An aspartate sits beside a glutamate at the start of a helix in the bacterial addiction module toxin RelE, marking one end of the site addressed here by an antibody Fv.

Target sequence: MQYDIVKTKRFKTAYKKVSQLKGFKEDIFVQVVTELAEGNALDATYRDHALMGNLRTFRECHLAPDILLLYQIDKNVLTLALVNIGSHASLFR

Starting Fv: VH: QITLKESGPTLVKPTQTLTLTCTFSGFDVEESGRAVSWIRQPPGKALEWLASILYKKGNYYNPSLKSRLTVTKDTSKNQVVLTMTNMDPVDTATYYCARREHGGLSYWGQGTLVTVSS VL: DIQMTQSPSSLSTSVGDRVTITCRASQDNPLFFAWYQQKPGKAPKLLIYDASKLKSGVASRFSGSGSGTDFTFTISSLQPEDVATYFCQQEGFRPLTFGQGTKLEIK

Here is the predicted structure of the unmutated complex.
């Protein structure tokens, strides 16, 4: 495993709500986080990409329709931060 | 209702290959995001994770055992199959299959004891 | 490789007593952390997930806490049916790692 995983408080709070949604599959979340923590590229179906502007150090990927994972990799301290999870609107409020 | 059951031989000779089958109901292994894990427990000892399989090509193995393990699925039978080569008496254990829900292994089979002896 | 050190290895105490079991991971902040109960001849039963969340149908006397490398499991008032082995489990992505267990007995 290349990166140690850190869960922010915002992520933990959002995860509790998202994990109850009909479209959420926890095993997909685990698979995606495992690939990211190993430094692997995600399958194209996850539409993984960097954000723009002042958020450019953040990345997002799609775990399901309208369920996005917001994350950040810091290669200097070898961490994968799980920053937030939810709809596009909820990620940036 | 979700259930899992392990099946396979209970006695294996050293050097033989063990093949175990996990048969499940109440969920479909083809359904995206459904994983099955194999875990063993030697008598009186800690649980040890062996392997996991996910629908989208997520085959993961315990690194210390990777060269001996293969996990596959048979979607037509709702089964996951574990193969472990070159069995040794130290591999005597109860073998479980399990499935995660809510950040933990919520569903377990009853387990099958596999004894490795000559 | 991640090591889970659980203590104590065994504990004998009285009905009604508070029981505390600890686990320490050698490294890493796990993605998930869980506590299980296992009775002889049976598969493990999940009690606590995500370090502190009680699984549905599990008695409220069971609780968990902790983060980082240090995690604690508590039975607030021991009952006769709680005689079992208890163990922790972390999921750090490749290895699911389990503690060696704590045998809990009643005097």
């Amino acid at each position: 495993m290349q990166y140690d995983i850190v869960k922010t408080k915002r992520f933990k709070t959002a995860y509790k709500k998202v994990s109850q949604l009909k479209g959420f599959k926890e095993d997909i979340f685990v698979q995606v986080v495992t690939e990211l923590a190993e430094g692997n590229a995600l399958d194209a179906t996850y539409r993984d990409h960097a954000l723009m502007g002042n958020l450019r150090t953040f990345r997002e990927c799609h775990l399901a329709p309208d369920i996005l994972l917001l994350y950040q990799i810091d290669k200097n301290v070898l961490t994968l931060a799980l920053v937030n999870i939810g709809s596009h609107a909820s990620l940036f409020r | 209702q979700i259930t899992l059951k392990e099946s396979g031989p209970t006695l294996v000779k050293p050097t033989q290959t063990l093949t175990l089958t996990c048969t499940f109901s109440g969920f479909d292994v083809e359904e995206s995001g459904r994983a099955v894990s194999w875990i063993r427990q030697p008598p009186g000892k800690a649980l040890e994770w062996l392997a996991s399989i996910l629908y989208k090509k997520g085959n993961y193995y315990n690194p210390s055992l990777k060269s001996r393990l293969t996990v596959t699925k048979d979607t037509s039978k709702n089964q996951v199959v574990l193969t472990m080569t070159n069995m040794d008496p130290v591999d005597t254990a109860t073998y479980y299959c399990a499935r995660r829900e809510h950040g933990g292994l919520s569903y377990w089979g009853q387990g099958t004891l596999v004894t490795v002896s000559s | 490789d991640i090591q889970m050190t659980q203590s104590p290895s065994s504990l004998s105490t009285s009905v009604g007593d508070r029981v505390t079991i600890t686990c320490r991971a050698s490294q890493d902040n796990p993605l998930f952390f869980a506590w299980y109960q296992q009775k002889p001849g049976k598969a493990p039963k999940l009690l606590i997930y995500d370090a502190s969340k009680l699984k549905s149908g599990v008695a409220s006397r069971f609780s968990g806490s902790g983060s980082g490398t240090d995690f604690t499991f508590t039975i607030s008032s021991l009952q006769p049916e709680d005689v079992a082995t208890y163990f922790c489990q972390q999921e750090g992505f490749r290895p699911l790692t389990f503690g060696q267990g704590t045998k809990l007995e009643i005097k």

All structures and effects described here come from computational prediction, not measurement. Binder residues are marked HC (heavy chain) or LC (light chain), unmarked residues belong to RelE, and numbering is sequential along each chain.

## Design 1

With R to Y at HC position 100, H to Y at HC position 102 and F to V at LC position 93, the binder is predicted to hold RelE less firmly. Originally, HC R100 forms a salt bridge with D27, HC H102 makes a backbone hydrogen bond to E26, and LC F93 rests against I5, V33 and T34. The variant cannot be placed reliably, and no single change can be blamed. The starting Fv remains the running best.

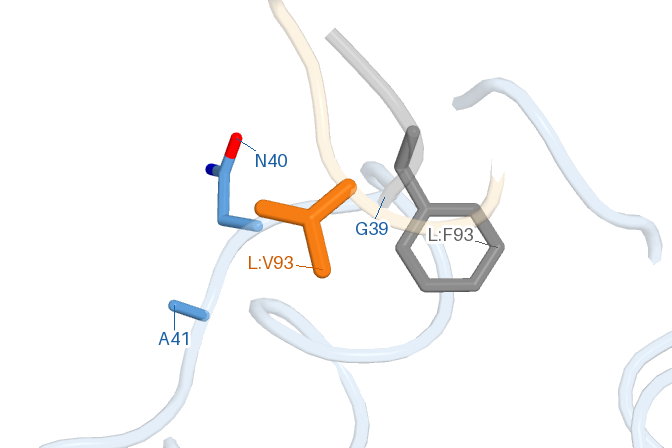
F to V at LC position 93 near G39, N40 and A41, with the old binder overlaid on the new pose (old side chain gray, new orange, target blue). Each close-up shows one of several predicted models, with close polar atoms joined by dashes; the text follows the consensus of the predictions, so the two can differ.

## Design 2

The pairing of E to P at HC position 31 and R to W at HC position 34 is evaluated, and the predicted effect is neutral. Within CDR-H1, HC position 31 makes no lasting contact in either form. Tryptophan removes a positive charge near K25 but gains no steady partner. Neither change is kept.

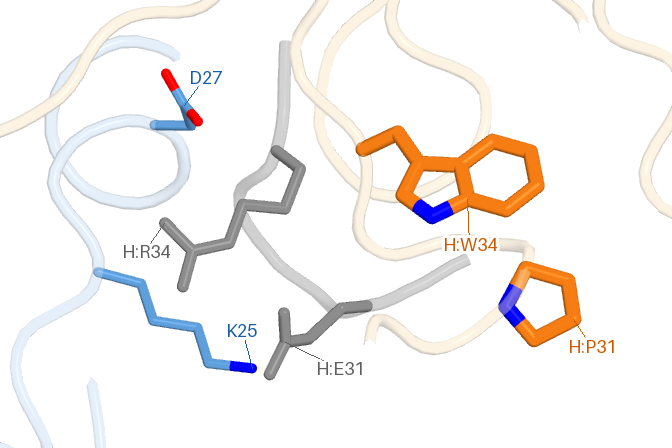
R to W at HC position 34 and E to P at HC position 31, with K25 and D27.

## Design 3

The binder is modified through G to Y at HC position 33, and its predicted affinity holds steady. Glycine only grazes K25, D27 and I28, whereas tyrosine lies against K25 and I28. The added packing brings no evident benefit, and glycine stays.

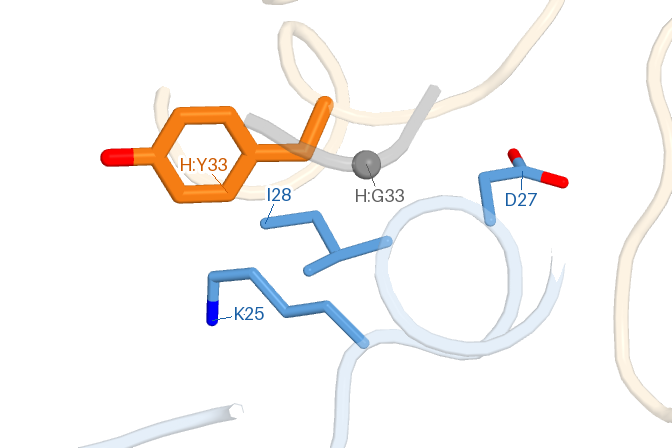
G to Y at HC position 33, with K25, D27 and I28.

## Design 4

When introduced into CDR-L3, F to Y at LC position 93 has essentially no effect on predicted binding. The ring keeps I5 and T34, exchanges V33 for M1 and A37, and the residue adds a backbone hydrogen bond to T34. LC R94 also reaches T34. The two aromatics appear comparable here, and the change is dropped.

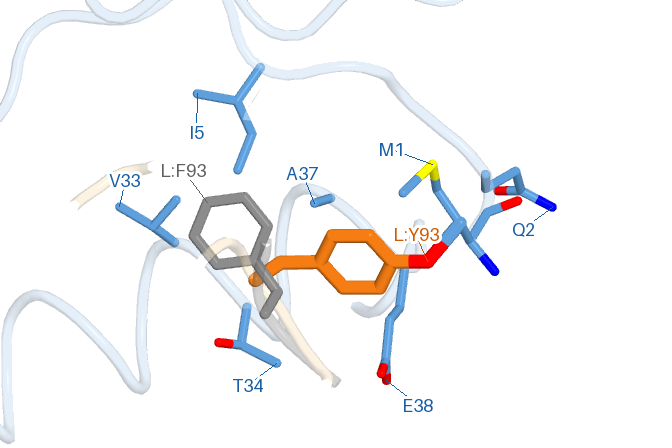
F to Y at LC position 93, with M1, I5, V33, T34 and A37.

## Design 5

With R to N at HC position 100 and D to R at LC position 28, the modelled binder holds RelE less firmly. Asparagine is short and neutral and cannot reproduce the CDR-H3 salt bridge to D27, while LC D28 has no stable contact to lose. The HC change is thus the likelier cause, although the new pose is uncertain. Both are discarded.

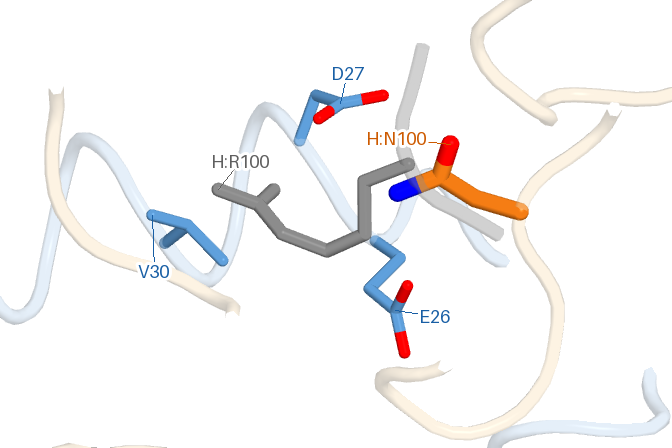
R to N at HC position 100, with E26, D27 and V30.

## Design 6

Y to S at HC position 55 and F to L at LC position 93 are evaluated together, and the computed call is favorable. HC position 55, in CDR-H2, has no persistent partner before or after. Leucine keeps I5 and trades V33 and T34 for Q2 and A37, while LC R94 settles against T34. A branched aliphatic side chain may suit this largely nonpolar patch, but neither change is tested alone. This design becomes the running best.

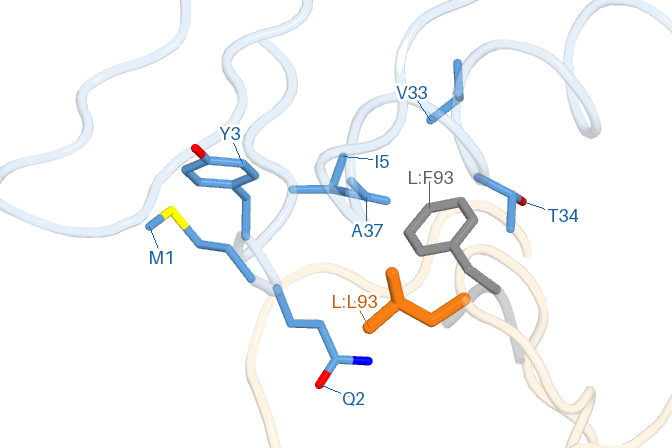
F to L at LC position 93, with Q2, I5, V33, T34 and A37.

## Design 7

The binder is altered through R to M at HC position 100 and F to L at LC position 33, and its predicted affinity falls sharply. In the running best, HC R100 forms salt bridges with both E26 and D27, which uncharged methionine cannot do. LC F33 has no steady hold on RelE but may support CDR-L1. No dependable pose emerges, and neither change is retained.

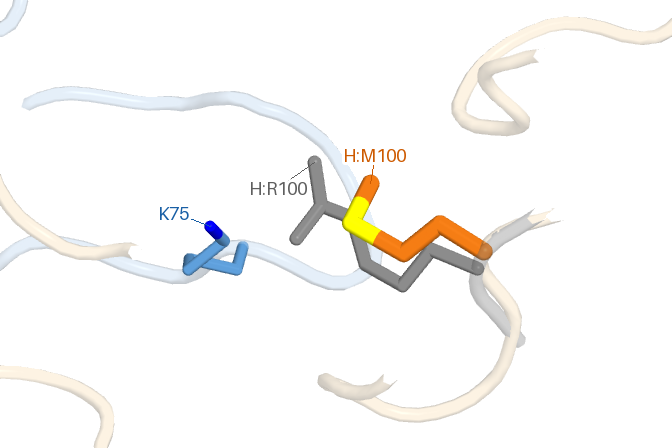
R to M at HC position 100, with K75 and the old binder overlaid on the new pose.

## Design 8

When introduced into CDR-H2, Y to R at HC position 60 leaves predicted binding about the same. Arginine preserves the contact with Q31, adds T34, and forms salt bridges with E35 and E38. Meanwhile LC L31 loses V33, LC L93 loses Q2 and LC R94 loses T34, which may offset the gain. Tyrosine stays.

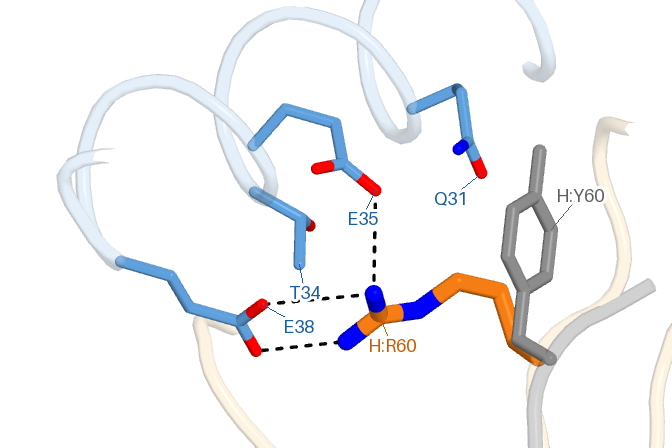
Y to R at HC position 60, with Q31, T34, E35 and E38.

## Design 9

With R to D at HC position 34, the binder is expected to hold RelE far less firmly. The arginine only brushes D27, and the variant has no reliable pose. An acid near D27 could be repelled in this setting, but the contacts do not explain so large a loss. The running best is unchanged.

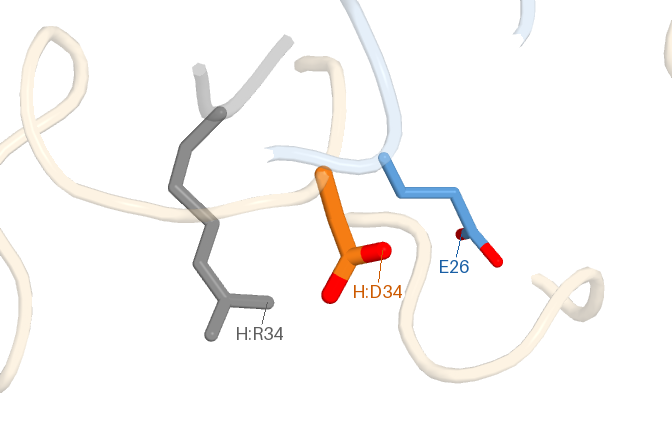
R to D at HC position 34, with E26 and the old binder overlaid on the new pose.

## Design 10

E to L at LC position 91 is evaluated, and the prediction is unfavorable. This CDR-L3 glutamate lies against V30, a seemingly suitable partner for leucine, yet the variant cannot be placed with confidence. That contact does not account for the result, and glutamate is retained.

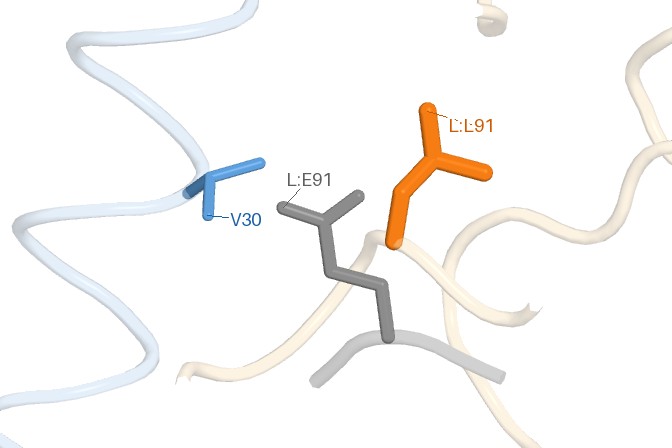
E to L at LC position 91, with V30.

## Design 11

The binder is modified through F to T at LC position 32, and its computed affinity falls steeply. The CDR-L1 phenylalanine nestles among Y15, E26, F29 and V30. Small, polar threonine probably cannot cover this mostly hydrophobic surface. The resulting pose is unresolved, and the change is rejected.

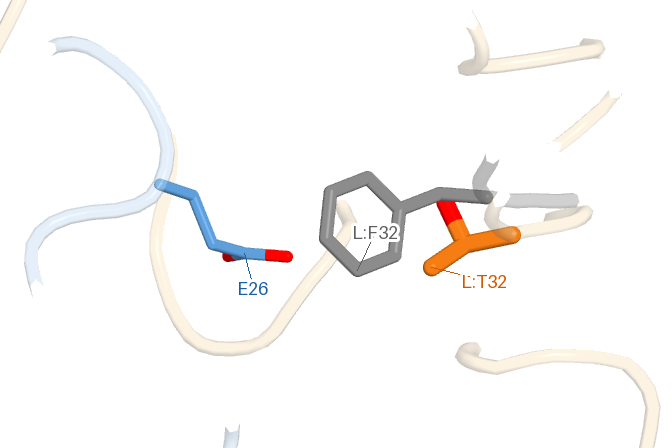
F to T at LC position 32, with E26 and the old binder overlaid on the new pose.

## Design 12

When introduced together, L to S at HC position 54 and F to V at LC position 32 severely impair predicted binding. They remove a leucine that covers D27, I28 and Q31 and the ring that meets Y15 and F29, leaving no trustworthy pose. Valine, like threonine, may be too small, though serine could also contribute. Neither is kept.

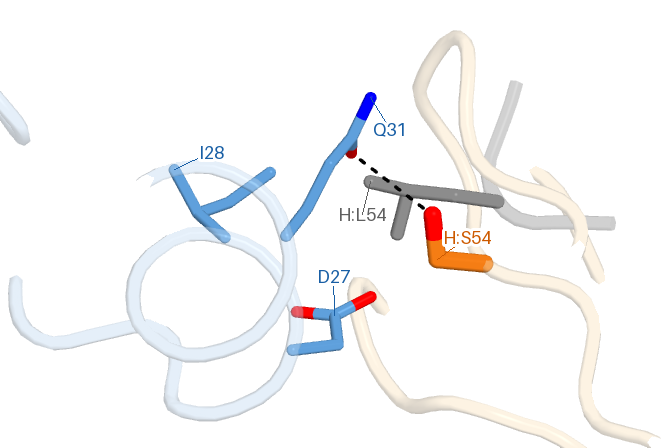
L to S at HC position 54, with D27, I28 and Q31.

## Design 13

With R to K at HC position 34, R to V at HC position 100 and L to T at LC position 93, the binder is predicted to hold RelE much less firmly. Lysine conserves the charge near D27, but valine cannot form salt bridges with E26 and D27, and threonine offers I5 and A37 less nonpolar surface. The pose is uncertain and the effects cannot be separated. All three changes are dropped.

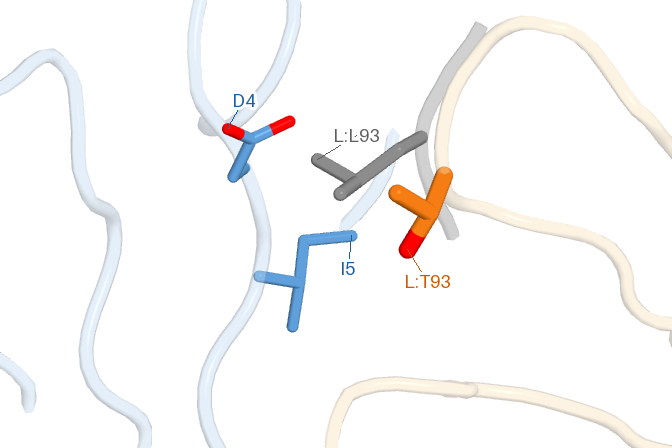
L to T at LC position 93, with D4, I5 and the old binder overlaid on the new pose.

## Design 14

R to D at HC position 34, G to K at HC position 58 and E to G at HC position 101 are evaluated jointly, and the computed call is favorable. HC K58 forms a salt bridge with E35, where glycine only skims Q31. HC D34 grazes K25 and D27, and HC position 101 remains marginal to E26. Elsewhere, LC D50 gains a salt bridge with K7, and LC R94 a backbone hydrogen bond to E38.

Because HC D34 alone fares very poorly in design 9, its companions appear to compensate, perhaps through the new ion pair or the removal of an acid near E26. All three enter the running best.

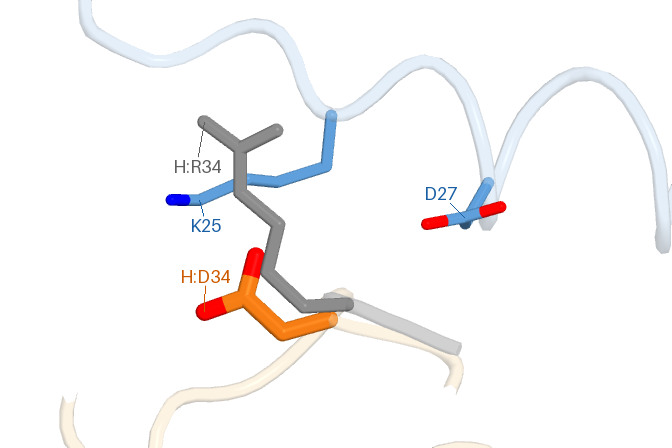
R to D at HC position 34, with K25 and D27.

## Design 15

The binder is altered through D to S at HC position 28, A to G at HC position 35 and H to L at HC position 102, and its predicted affinity falls. HC position 28 still has no steady partner, and HC L102 turns a glancing contact with S19 into packing. HC G35 keeps the backbone hydrogen bond to D27 but loses alanine's packing there.

New contacts from HC S55 to Q31 and LC L93 to M1 apparently cannot make up for the losses, which include those from HC Y60 to Q31, LC E91 to V30 and the backbone bond between LC R94 and E38. The changes are discarded.

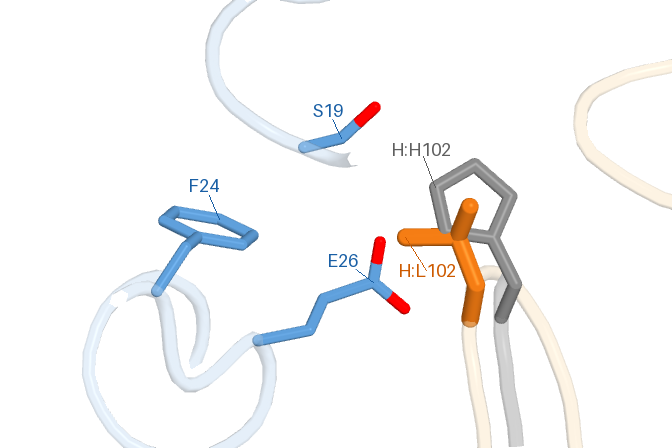
H to L at HC position 102, with S19, F24 and E26.

## Design 16

When introduced alone, A to G at HC position 35 impairs predicted binding. Packing and backbone hydrogen bonding to D27 dwindle to a faint touch. LC D50 also loses K7, LC E91 loses V30, and LC R94 loses its backbone bond to E38. The methyl group may both seat D27 and restrain the loop, and alanine stays.

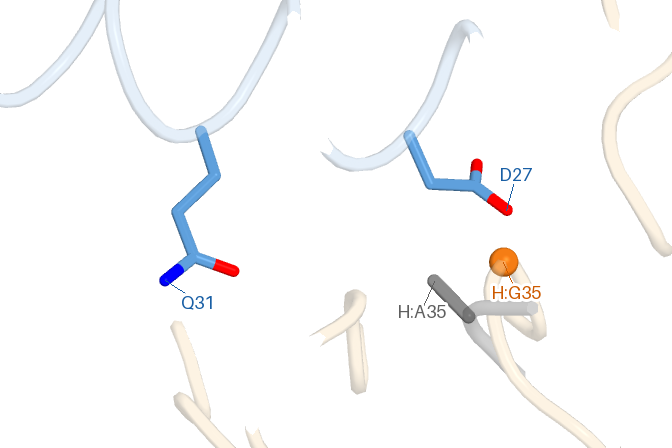
A to G at HC position 35, with D27 and Q31.

## Design 17

With V to D at HC position 29, the modelled binder holds RelE more firmly. Neither residue engages the target steadily, but HC S32 gains backbone-to-backbone hydrogen bonds with E26 and D27, and HC D34 gains a backbone bond to D27. The effect is probably indirect, through a rearrangement of CDR-H1. The change is kept.

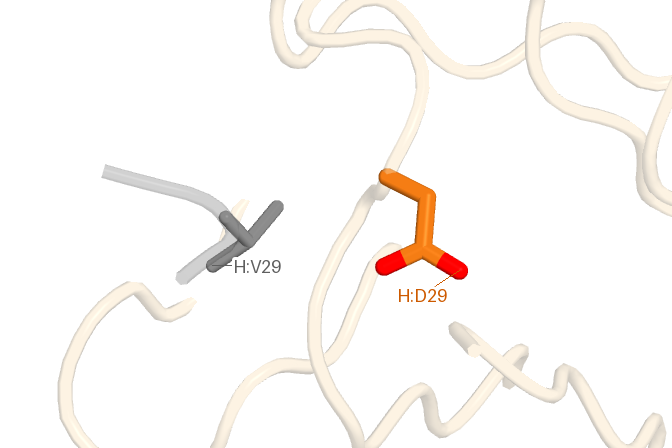
V to D at HC position 29, with the old binder overlaid on the new pose and no target residue near enough to draw.

## Final design

Design 17 is the overall best and is predicted to bind far better than the start, with moderate confidence in the modelled interface. It carries HC D29, HC D34, HC S55, HC K58, HC G101 and LC L93.

Final Fv: VH: QITLKESGPTLVKPTQTLTLTCTFSGFDDEESGDAVSWIRQPPGKALEWLASILSKKKNYYNPSLKSRLTVTKDTSKNQVVLTMTNMDPVDTATYYCARRGHGGLSYWGQGTLVTVSS VL: DIQMTQSPSSLSTSVGDRVTITCRASQDNPLFFAWYQQKPGKAPKLLIYDASKLKSGVASRFSGSGSGTDFTFTISSLQPEDVATYFCQQEGLRPLTFGQGTKLEIK

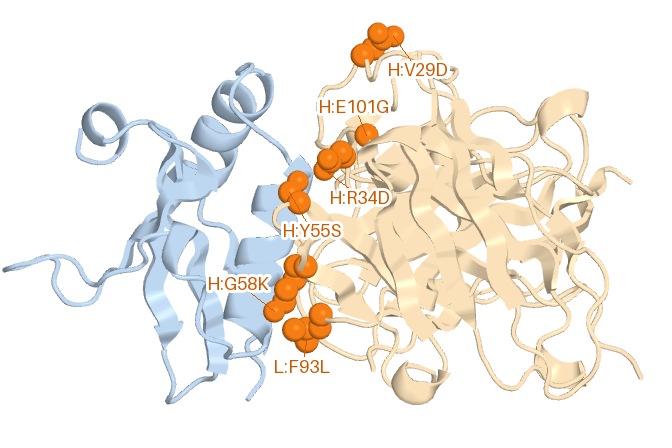
The final complex, with RelE pale blue, the binder pale orange and side chains that differ from the start as orange spheres.

The predictions favor an aromatic ring at LC position 32 against Y15, F29 and V30, with LC L31 and LC E91 alongside. At the acidic pair E26 and D27, they favor arginine at HC position 100, alanine at HC position 35 and a CDR-H1 backbone placed for hydrogen bonding. Complementary charges line the edges, with LC D50 at K7 and LC R94 at E35 and E38, and leucine is accommodated at LC position 93.

The changes to avoid are a small side chain at LC position 32, leucine at LC position 91, glycine at HC position 35 and aspartate at HC position 34 without its accompanying changes. Every design lacking HC R100 is also predicted to bind less well, although each carries other changes. Extra contacts from tyrosine at HC position 33 or arginine at HC position 60 bring no predicted gain.